# An antibody Fv against a Pseudomonas DUF1652 protein

The target is a DUF1652 domain-containing protein from Pseudomonas, and the sequence used may be a single domain of it.

Target sequence: MISPLELCQIIESAFLPTRCVCKIDGDGRMTVNLYPSQKGHASFFVDGIRVDTLSSSRVIANLVSELRLEFSKKGLPNHSMR

Starting antibody Fv: VH: QVQLQQSGPGLVKPSGTLSLTCAVSGASPSLFVTRSWVRQSPGRGLEWIGGISTLGGTYYSPSLKSRVTMSVDQPKNQFSLHLTSVTAADTAVYYCARKRFYDDYWGQGTLVTVSS VL: DIQLTQSPSSLSVSVGDRVTITCRASQAINKRLAWYQQKPGKAPKLLLYAASHLQSGVPSRFSGSGSGTDFTLTISSLQPEDFATYYCQHTSDRWFFGGGTKVEIK

Predicted starting complex, target first:
Amino acid sequence: MISPLELCQIIESAFLPTRCVCKIDGDGRMTVNLYPSQKGHASFFVDGIRVDTLSSSRVIANLVSELRLEFSKKGLPNHSMR
Amino acid sequence: QVQLQQSGPGLVKPSGTLSLTCAVSGASPSLFVTRSWVRQSPGRGLEWIGGISTLGGTYYSPSLKSRVTMSVDQPKNQFSLHLTSVTAADTAVYYCARKRFYDDYWGQGTLVTVSS
Amino acid sequence: DIQLTQSPSSLSVSVGDRVTITCRASQAINKRLAWYQQKPGKAPKLLLYAASHLQSGVPSRFSGSGSGTDFTLTISSLQPEDFATYYCQHTSDRWFFGGGTKVEIK
Repeated sequence: MISPLELCQIIESAFLPTRCVCKIDGDGRMTVNLYPSQKGHASFFVDGIRVDTLSSSRVIANLVSELRLEFSKKGLPNHSMR
Repeated sequence: QVQLQQSGPGLVKPSGTLSLTCAVSGASPSLFVTRSWVRQSPGRGLEWIGGISTLGGTYYSPSLKSRVTMSVDQPKNQFSLHLTSVTAADTAVYYCARKRFYDDYWGQGTLVTVSS
Repeated sequence: DIQLTQSPSSLSVSVGDRVTITCRASQAINKRLAWYQQKPGKAPKLLLYAASHLQSGVPSRFSGSGSGTDFTLTISSLQPEDFATYYCQHTSDRWFFGGGTKVEIK
């Protein structure tokens, strides 16, 4: 059974060296913030991810993959989309 | 670009079944999607009918749950609404919507009139 | 179930006015509230999520605040394209909407 702390560490580590802050509230909802450090304007923010649906390493890997895609689309103003 | 295209009849007889389909194009596969139907009666506000979350299950509005069924056709990238035993009170513009994280997309709306 | 009460139900305003719309939830919902704009004949358009986060492409004259039960949408200087009906929405597995606020030209 993965703890909330371990889950947030997995998410945050997946985006290094980009600063990522992952928090889970008392209602079991996850918030993810990404902060582009060198180009520093836009924060990527996702809220309301249900932790109870993150039931396997495969689903967690899919979450990371989908978040990376969204970050690449909505990153710094001069980055191209992939 | 994600687009939602609605289809289905705009006229339904009382006691009949309202059936609408929403076709999604331009969207990448995702586990983190909610597909919803919302309606708006003439001169009234928005009313949520129900939704299907890929990982989180199906939810229906309590006031409609006895008459509503929703489904997803994964191969066709479509989702559908069925509302049974309709009356004039079900006359409304019906919208489909798809939400992924903070991205949401809505269909164009379908006016469904319940009339003899 | 969550009930959302918007006020006022309508406003008659002029271009350049500061507009404030409120939404009250029947029980605490943290920051799980969105604001939508709807123009006649169009689907609703998301303006803000998580009470205060501006959706991409939404002008900075729109802002939101609140947590718990009391929430506010503010338009700092109304523009001609802002005449519309505005809805608050509780964002959960169930999408409960407020009754709407119609913003009309004076």

The site had a helical face, including T53, V59, N62, L63, E66, L67, E70 and K74, which met the antibody's heavy chain. Beside it lay strand residues F44 to D47 and a charged patch of D25, D27, R29 and R50, where the light chain made its contacts.

All structures and outcomes here are computational predictions, with binding effects computed from modelled interfaces rather than measured. Numbering runs sequentially along each chain rather than by an antibody convention. Each mutant was compared with the working design, the best one up to that point.

## Heavy-chain loops on the helical face

Heavy-chain R100N+D103G was strongly disfavored by the calculation. In CDR-H3, R100 had formed salt bridges with target E66 and E70, while D103 sat near the like-charged E70. Neither replacement kept a steady contact. Heavy-chain Y102 gained packing on E70, but F101 lost it, and L31 lost its backbone hydrogen bond to target E66. Losing the arginine plausibly outweighed any relief from repulsion, though the edits were not tested apart.

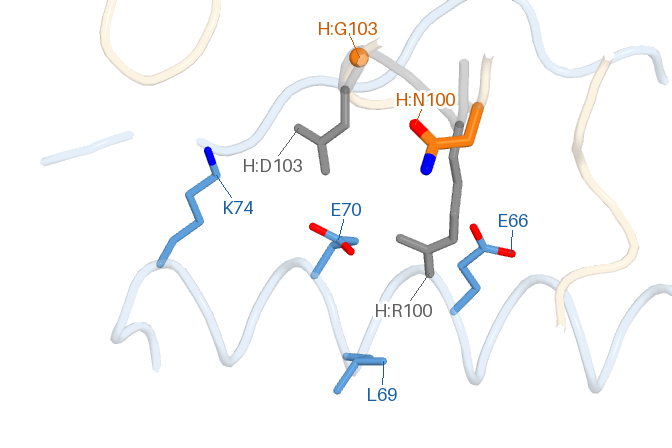
Heavy-chain R100N+D103G near target E66, E70 and K74, with old side chains in gray, new ones in orange and target residues in blue. In every panel, a dashed line is a polar contact in that particular model; the text follows the consensus of the predictions, so the two can differ.

Heavy-chain S30I+R100E was predicted to impair binding severely, and the model could not place the antibody with confidence. S30, in CDR-H1, had hydrogen-bonded to target E66, which an isoleucine side chain cannot do. Glutamate at 100 would also face the acidic residues that arginine had paired with. Either edit could have contributed.

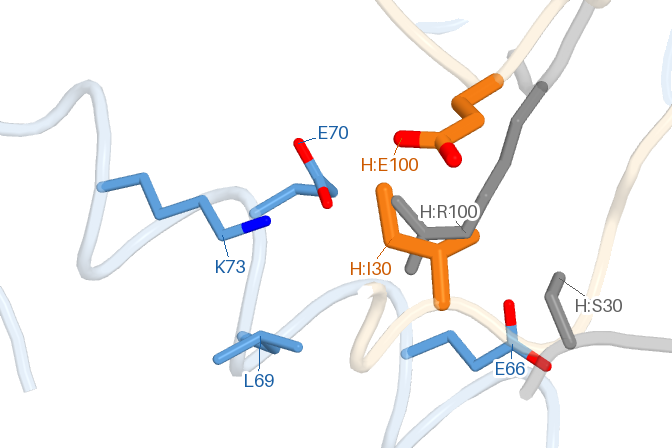
Heavy-chain S30I+R100E, laid onto the earlier design's pose, beside target E66, E70 and K73.

With heavy-chain L55S, predicted affinity fell sharply. This CDR-H2 leucine had packed against target T53, which serine only grazed, and light-chain Y49 also lost its packing on target F45. The larger nonpolar side chain may have helped seat the whole Fv.

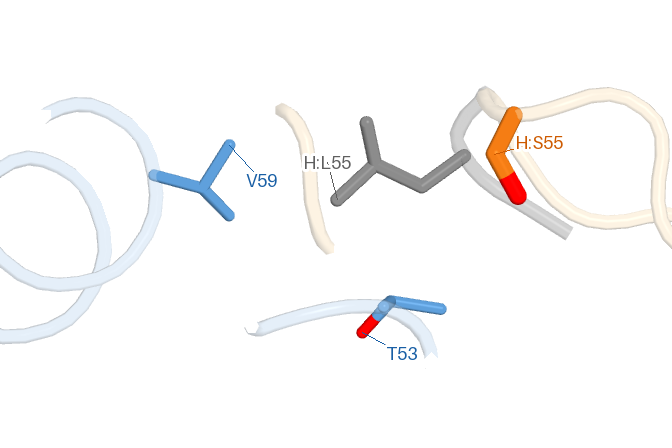
Heavy-chain L55S next to target T53 and V59.

Heavy-chain F101Y was expected to hurt binding. The CDR-H3 phenylalanine had rested against target V46, L63, E66, L67 and E70. Tyrosine kept V46, L67 and E70 and made a hydrogen bond to E66, but no longer packed on L63 or E66. The new bond apparently did not repay the cost of bringing a hydroxyl into a largely hydrophobic spot.

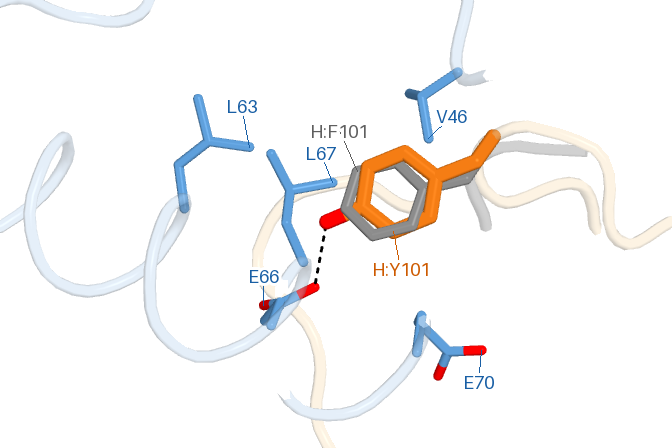
Heavy-chain F101Y among target V46, L63, E66, L67 and E70.

Heavy-chain S30P+F32G was far less likely to bind, by the model, and yielded no reliable pose. F32, in CDR-H1, had covered target L54, V59, N62, L63 and E66. Glycine removed that ring, while proline removed the hydroxyl that had bonded to E66. Both can also reshape a loop, so the cause could not be narrowed to one edit.

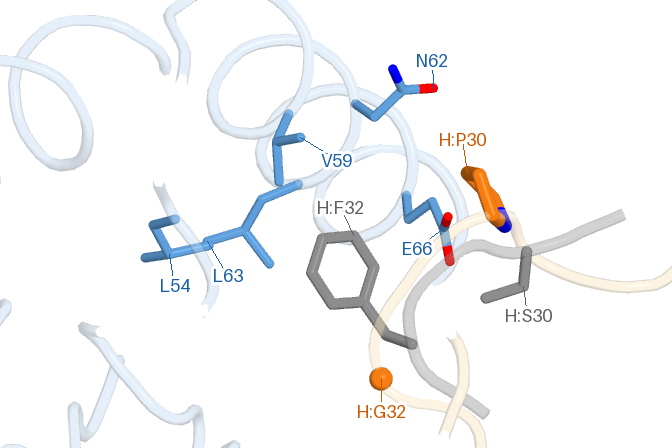
Heavy-chain S30P+F32G, laid onto the earlier design's pose, with target L54, V59, N62, L63 and E66.

## Around the F44 to D47 strand

Light-chain Y49F left predicted affinity about unchanged. The framework tyrosine had packed on target F45, whereas phenylalanine made only a glancing contact. Neither the hydroxyl nor close packing seemed essential here.

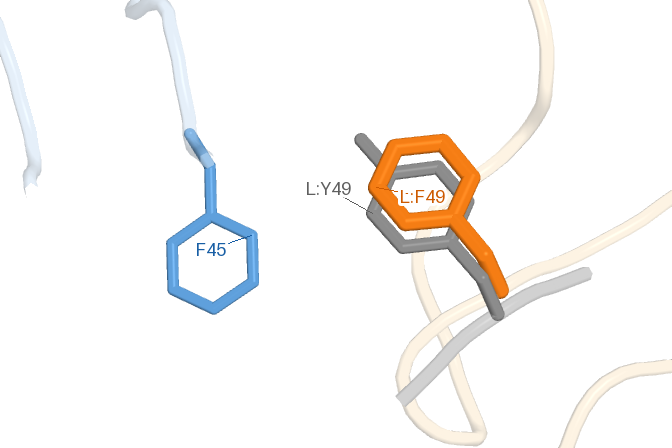
Light-chain Y49F beside target F45.

Heavy-chain Y102F was neither favored nor disfavored by the calculation. The CDR-H3 tyrosine had lain against target F44, V46 and K74. Phenylalanine kept these contacts and added E70, while heavy-chain R100 was no longer close to the like-charged target K73. The hydroxyl appeared to matter little.

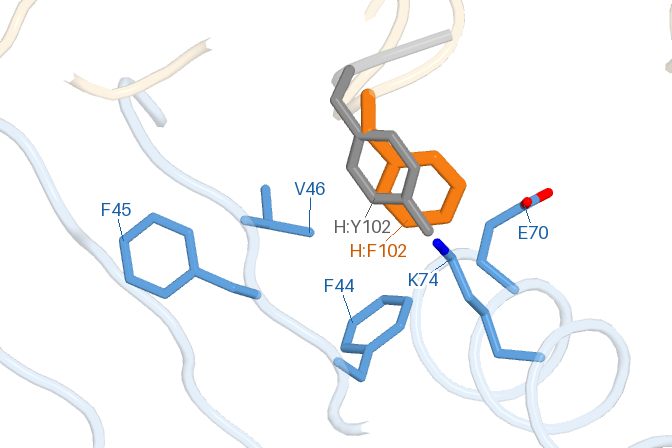
Heavy-chain Y102F with target F44, F45, V46, E70 and K74.

Light-chain A50S was expected to make little difference. The CDR-L2 alanine had packed on target F45. Serine did too, and also packed on and hydrogen-bonded to D47. Such a bond may gain little when both partners must give up water to form it. None of these neutral edits was kept.

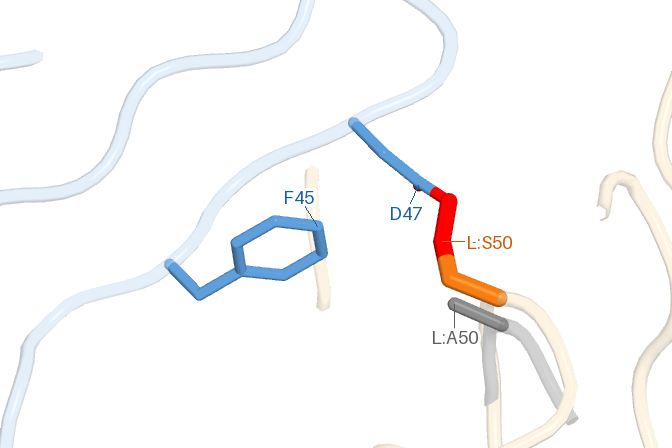
Light-chain A50S near target F45 and D47.

## CDR-H3 and CDR-H1 between strand and helix

Heavy-chain F101S was predicted to impair binding greatly. The antibody took a different pose, in which serine merely brushed target F44, F45 and K74. The packing on V46, L63, E66, L67 and E70 was gone, suggesting that the ring had anchored the original orientation.

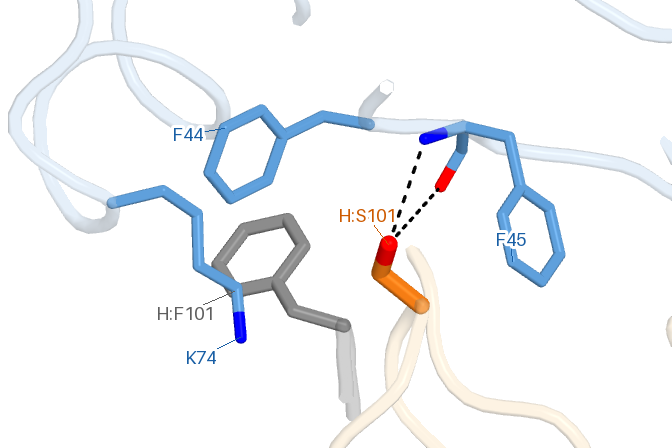
Heavy-chain F101S, with the old binder laid onto the new pose, near target F44, F45 and K74.

Heavy-chain Y102T was predicted to improve binding, and it became the working design. Where tyrosine had packed on target F44, V46 and K74, threonine only lightly touched those residues and F45. The contacts did not explain the gain. Since tyrosine and phenylalanine had fared alike, one possibility is that either ring slightly crowded this spot.

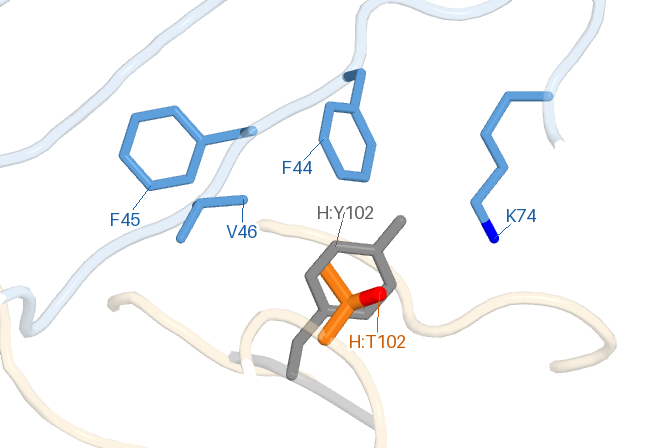
Heavy-chain Y102T beside target F44, F45, V46 and K74.

Heavy-chain F101A, made on this new background, was heavily disfavored by the calculation, and no dependable pose emerged. A methyl group could hardly replace the ring's packing on target V46, L63, E66, L67 and E70. Together with the serine and tyrosine results, this suggested that the position needed both bulk and nonpolar character.

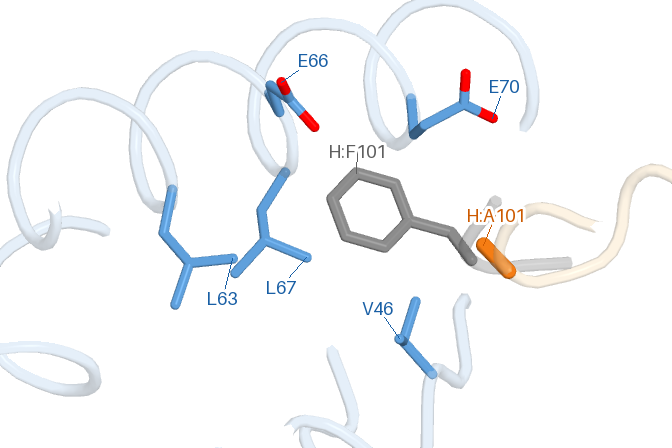
Heavy-chain F101A with target V46, L63, E66, L67 and E70.

Predicted affinity dropped steeply with heavy-chain R100H+F101K, and the placement was again uncertain. Histidine is shorter than arginine and mostly neutral, a poor substitute in the salt bridges to target E66 and E70. Lysine would bring a charge to the hydrophobic V46, L63 and L67. Their separate costs remained unknown.

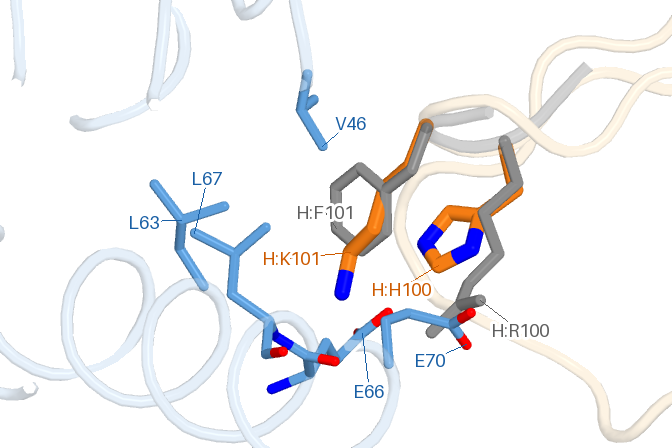
Heavy-chain R100H+F101K, laid onto the earlier design's pose, among target V46, L63, E66, L67 and E70.

Heavy-chain F32L was expected to hurt binding badly. The pose shifted, and leucine left target L54, V59 and N62 to pack on V46, L63, E66 and L67. Heavy-chain F101 lost L63 and E66, while heavy-chain L55 traded its packing on T53 for packing on I49 and backbone hydrogen bonds with R50 and T53. Hydrophobicity alone seemed insufficient at 32, where the broad, flat ring probably held the antibody in register.

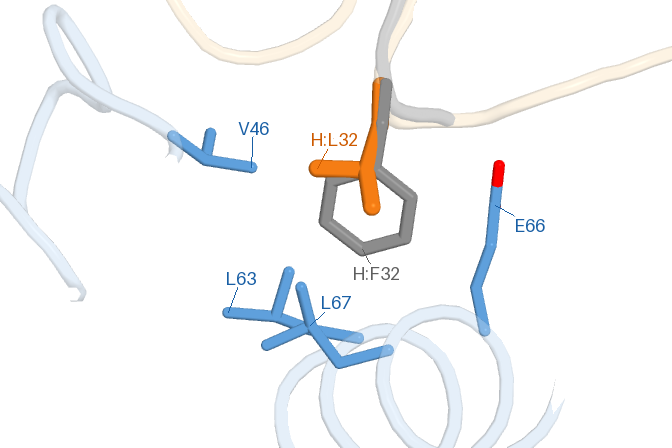
Heavy-chain F32L, with the old binder laid onto the new pose, near target V46, L63, E66 and L67.

## Polar contacts around the rim

Heavy-chain S30N + light-chain A50N made the Fv much less likely to bind, by the model. Asparagine at 30 scarcely reached target E66, losing serine's hydrogen bond. At 50, alanine had packed on target F45 and D47 in the working design, and asparagine kept only F45. Both sites may prefer small side chains, but neither edit was isolated.

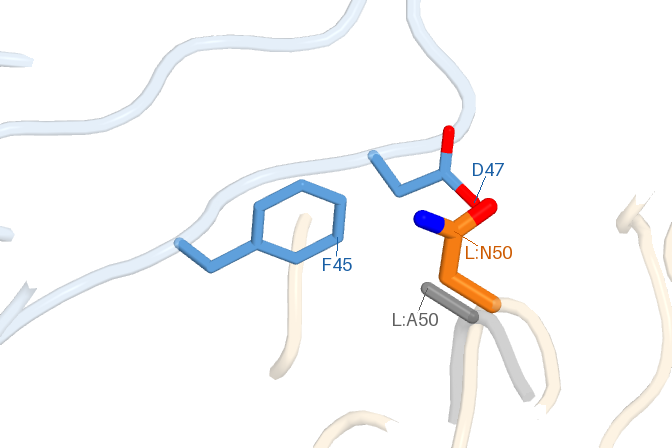
Light-chain A50N beside target F45 and D47.

Light-chain N30K+S92D raised predicted affinity, and both edits were carried forward. In CDR-L1, N30 had hydrogen-bonded to target D25, and lysine formed salt bridges with D25 and D27. In CDR-L3, S92 had hardly touched target R29, and aspartate formed a salt bridge with it. Heavy-chain R100 also ceased to lie near target K73. Matching the local charges probably helped, though the credit belonged to the pair.

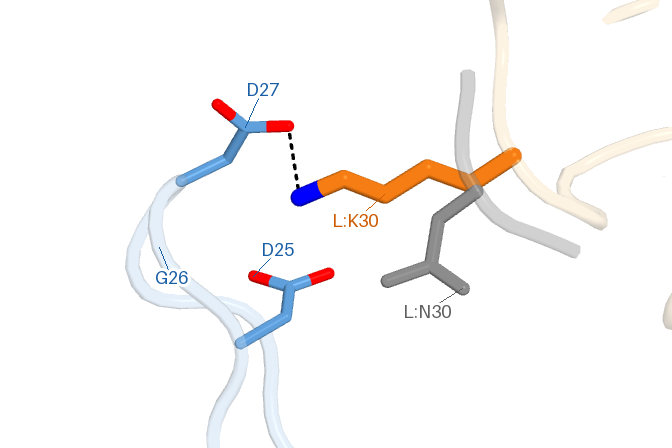
Light-chain N30K next to target D25, G26 and D27.

## The interface as a whole

The best design combined heavy-chain Y102T with light-chain N30K+S92D. It was strongly favored over the start by the calculation, and its interface was predicted with confidence.

Final sequence: VH: QVQLQQSGPGLVKPSGTLSLTCAVSGASPSLFVTRSWVRQSPGRGLEWIGGISTLGGTYYSPSLKSRVTMSVDQPKNQFSLHLTSVTAADTAVYYCARKRFTDDYWGQGTLVTVSS VL: DIQLTQSPSSLSVSVGDRVTITCRASQAIKKRLAWYQQKPGKAPKLLLYAASHLQSGVPSRFSGSGSGTDFTLTISSLQPEDFATYYCQHTDDRWFFGGGTKVEIK

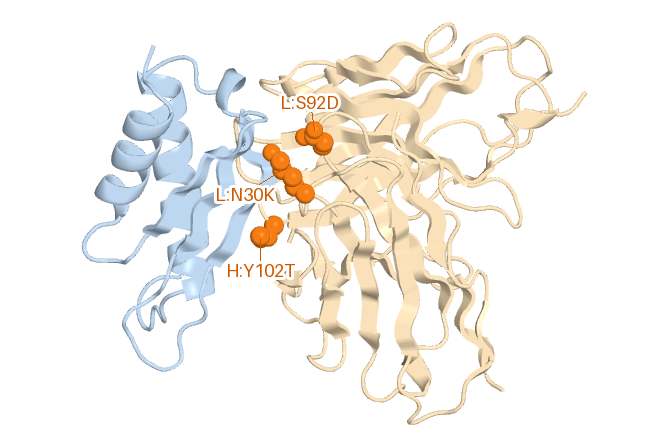
The final complex, with the target in pale blue, the binder in pale orange and side chains that differ from the start as orange spheres.

The predictions favored a core of heavy-chain phenylalanines, with F32 against target L54, V59 and L63, and F101 against V46, L63 and L67. Heavy-chain L55 supplied nonpolar bulk at target T53. Heavy-chain R100 paired with target E66 and E70, and S30 bonded to E66, although these two were only ever changed alongside other edits. At heavy-chain 102, threonine was preferred to either aromatic residue tried.

On the light chain, the favored design matched charges locally: K30 and R32 faced target D25 and D27, D92 faced R29, and D93 faced R29 and R50. Near target F45, the conservative light-chain edits Y49F and A50S were tolerated without predicted gain.

The calculations argued against shrinking heavy-chain 32, 55 or 101, adding polarity at 101, or giving up the positive charge at 100. An extra hydrogen bond alone was not enough to raise predicted affinity. What the predictions favored was an intact aromatic core with complementary charges around it.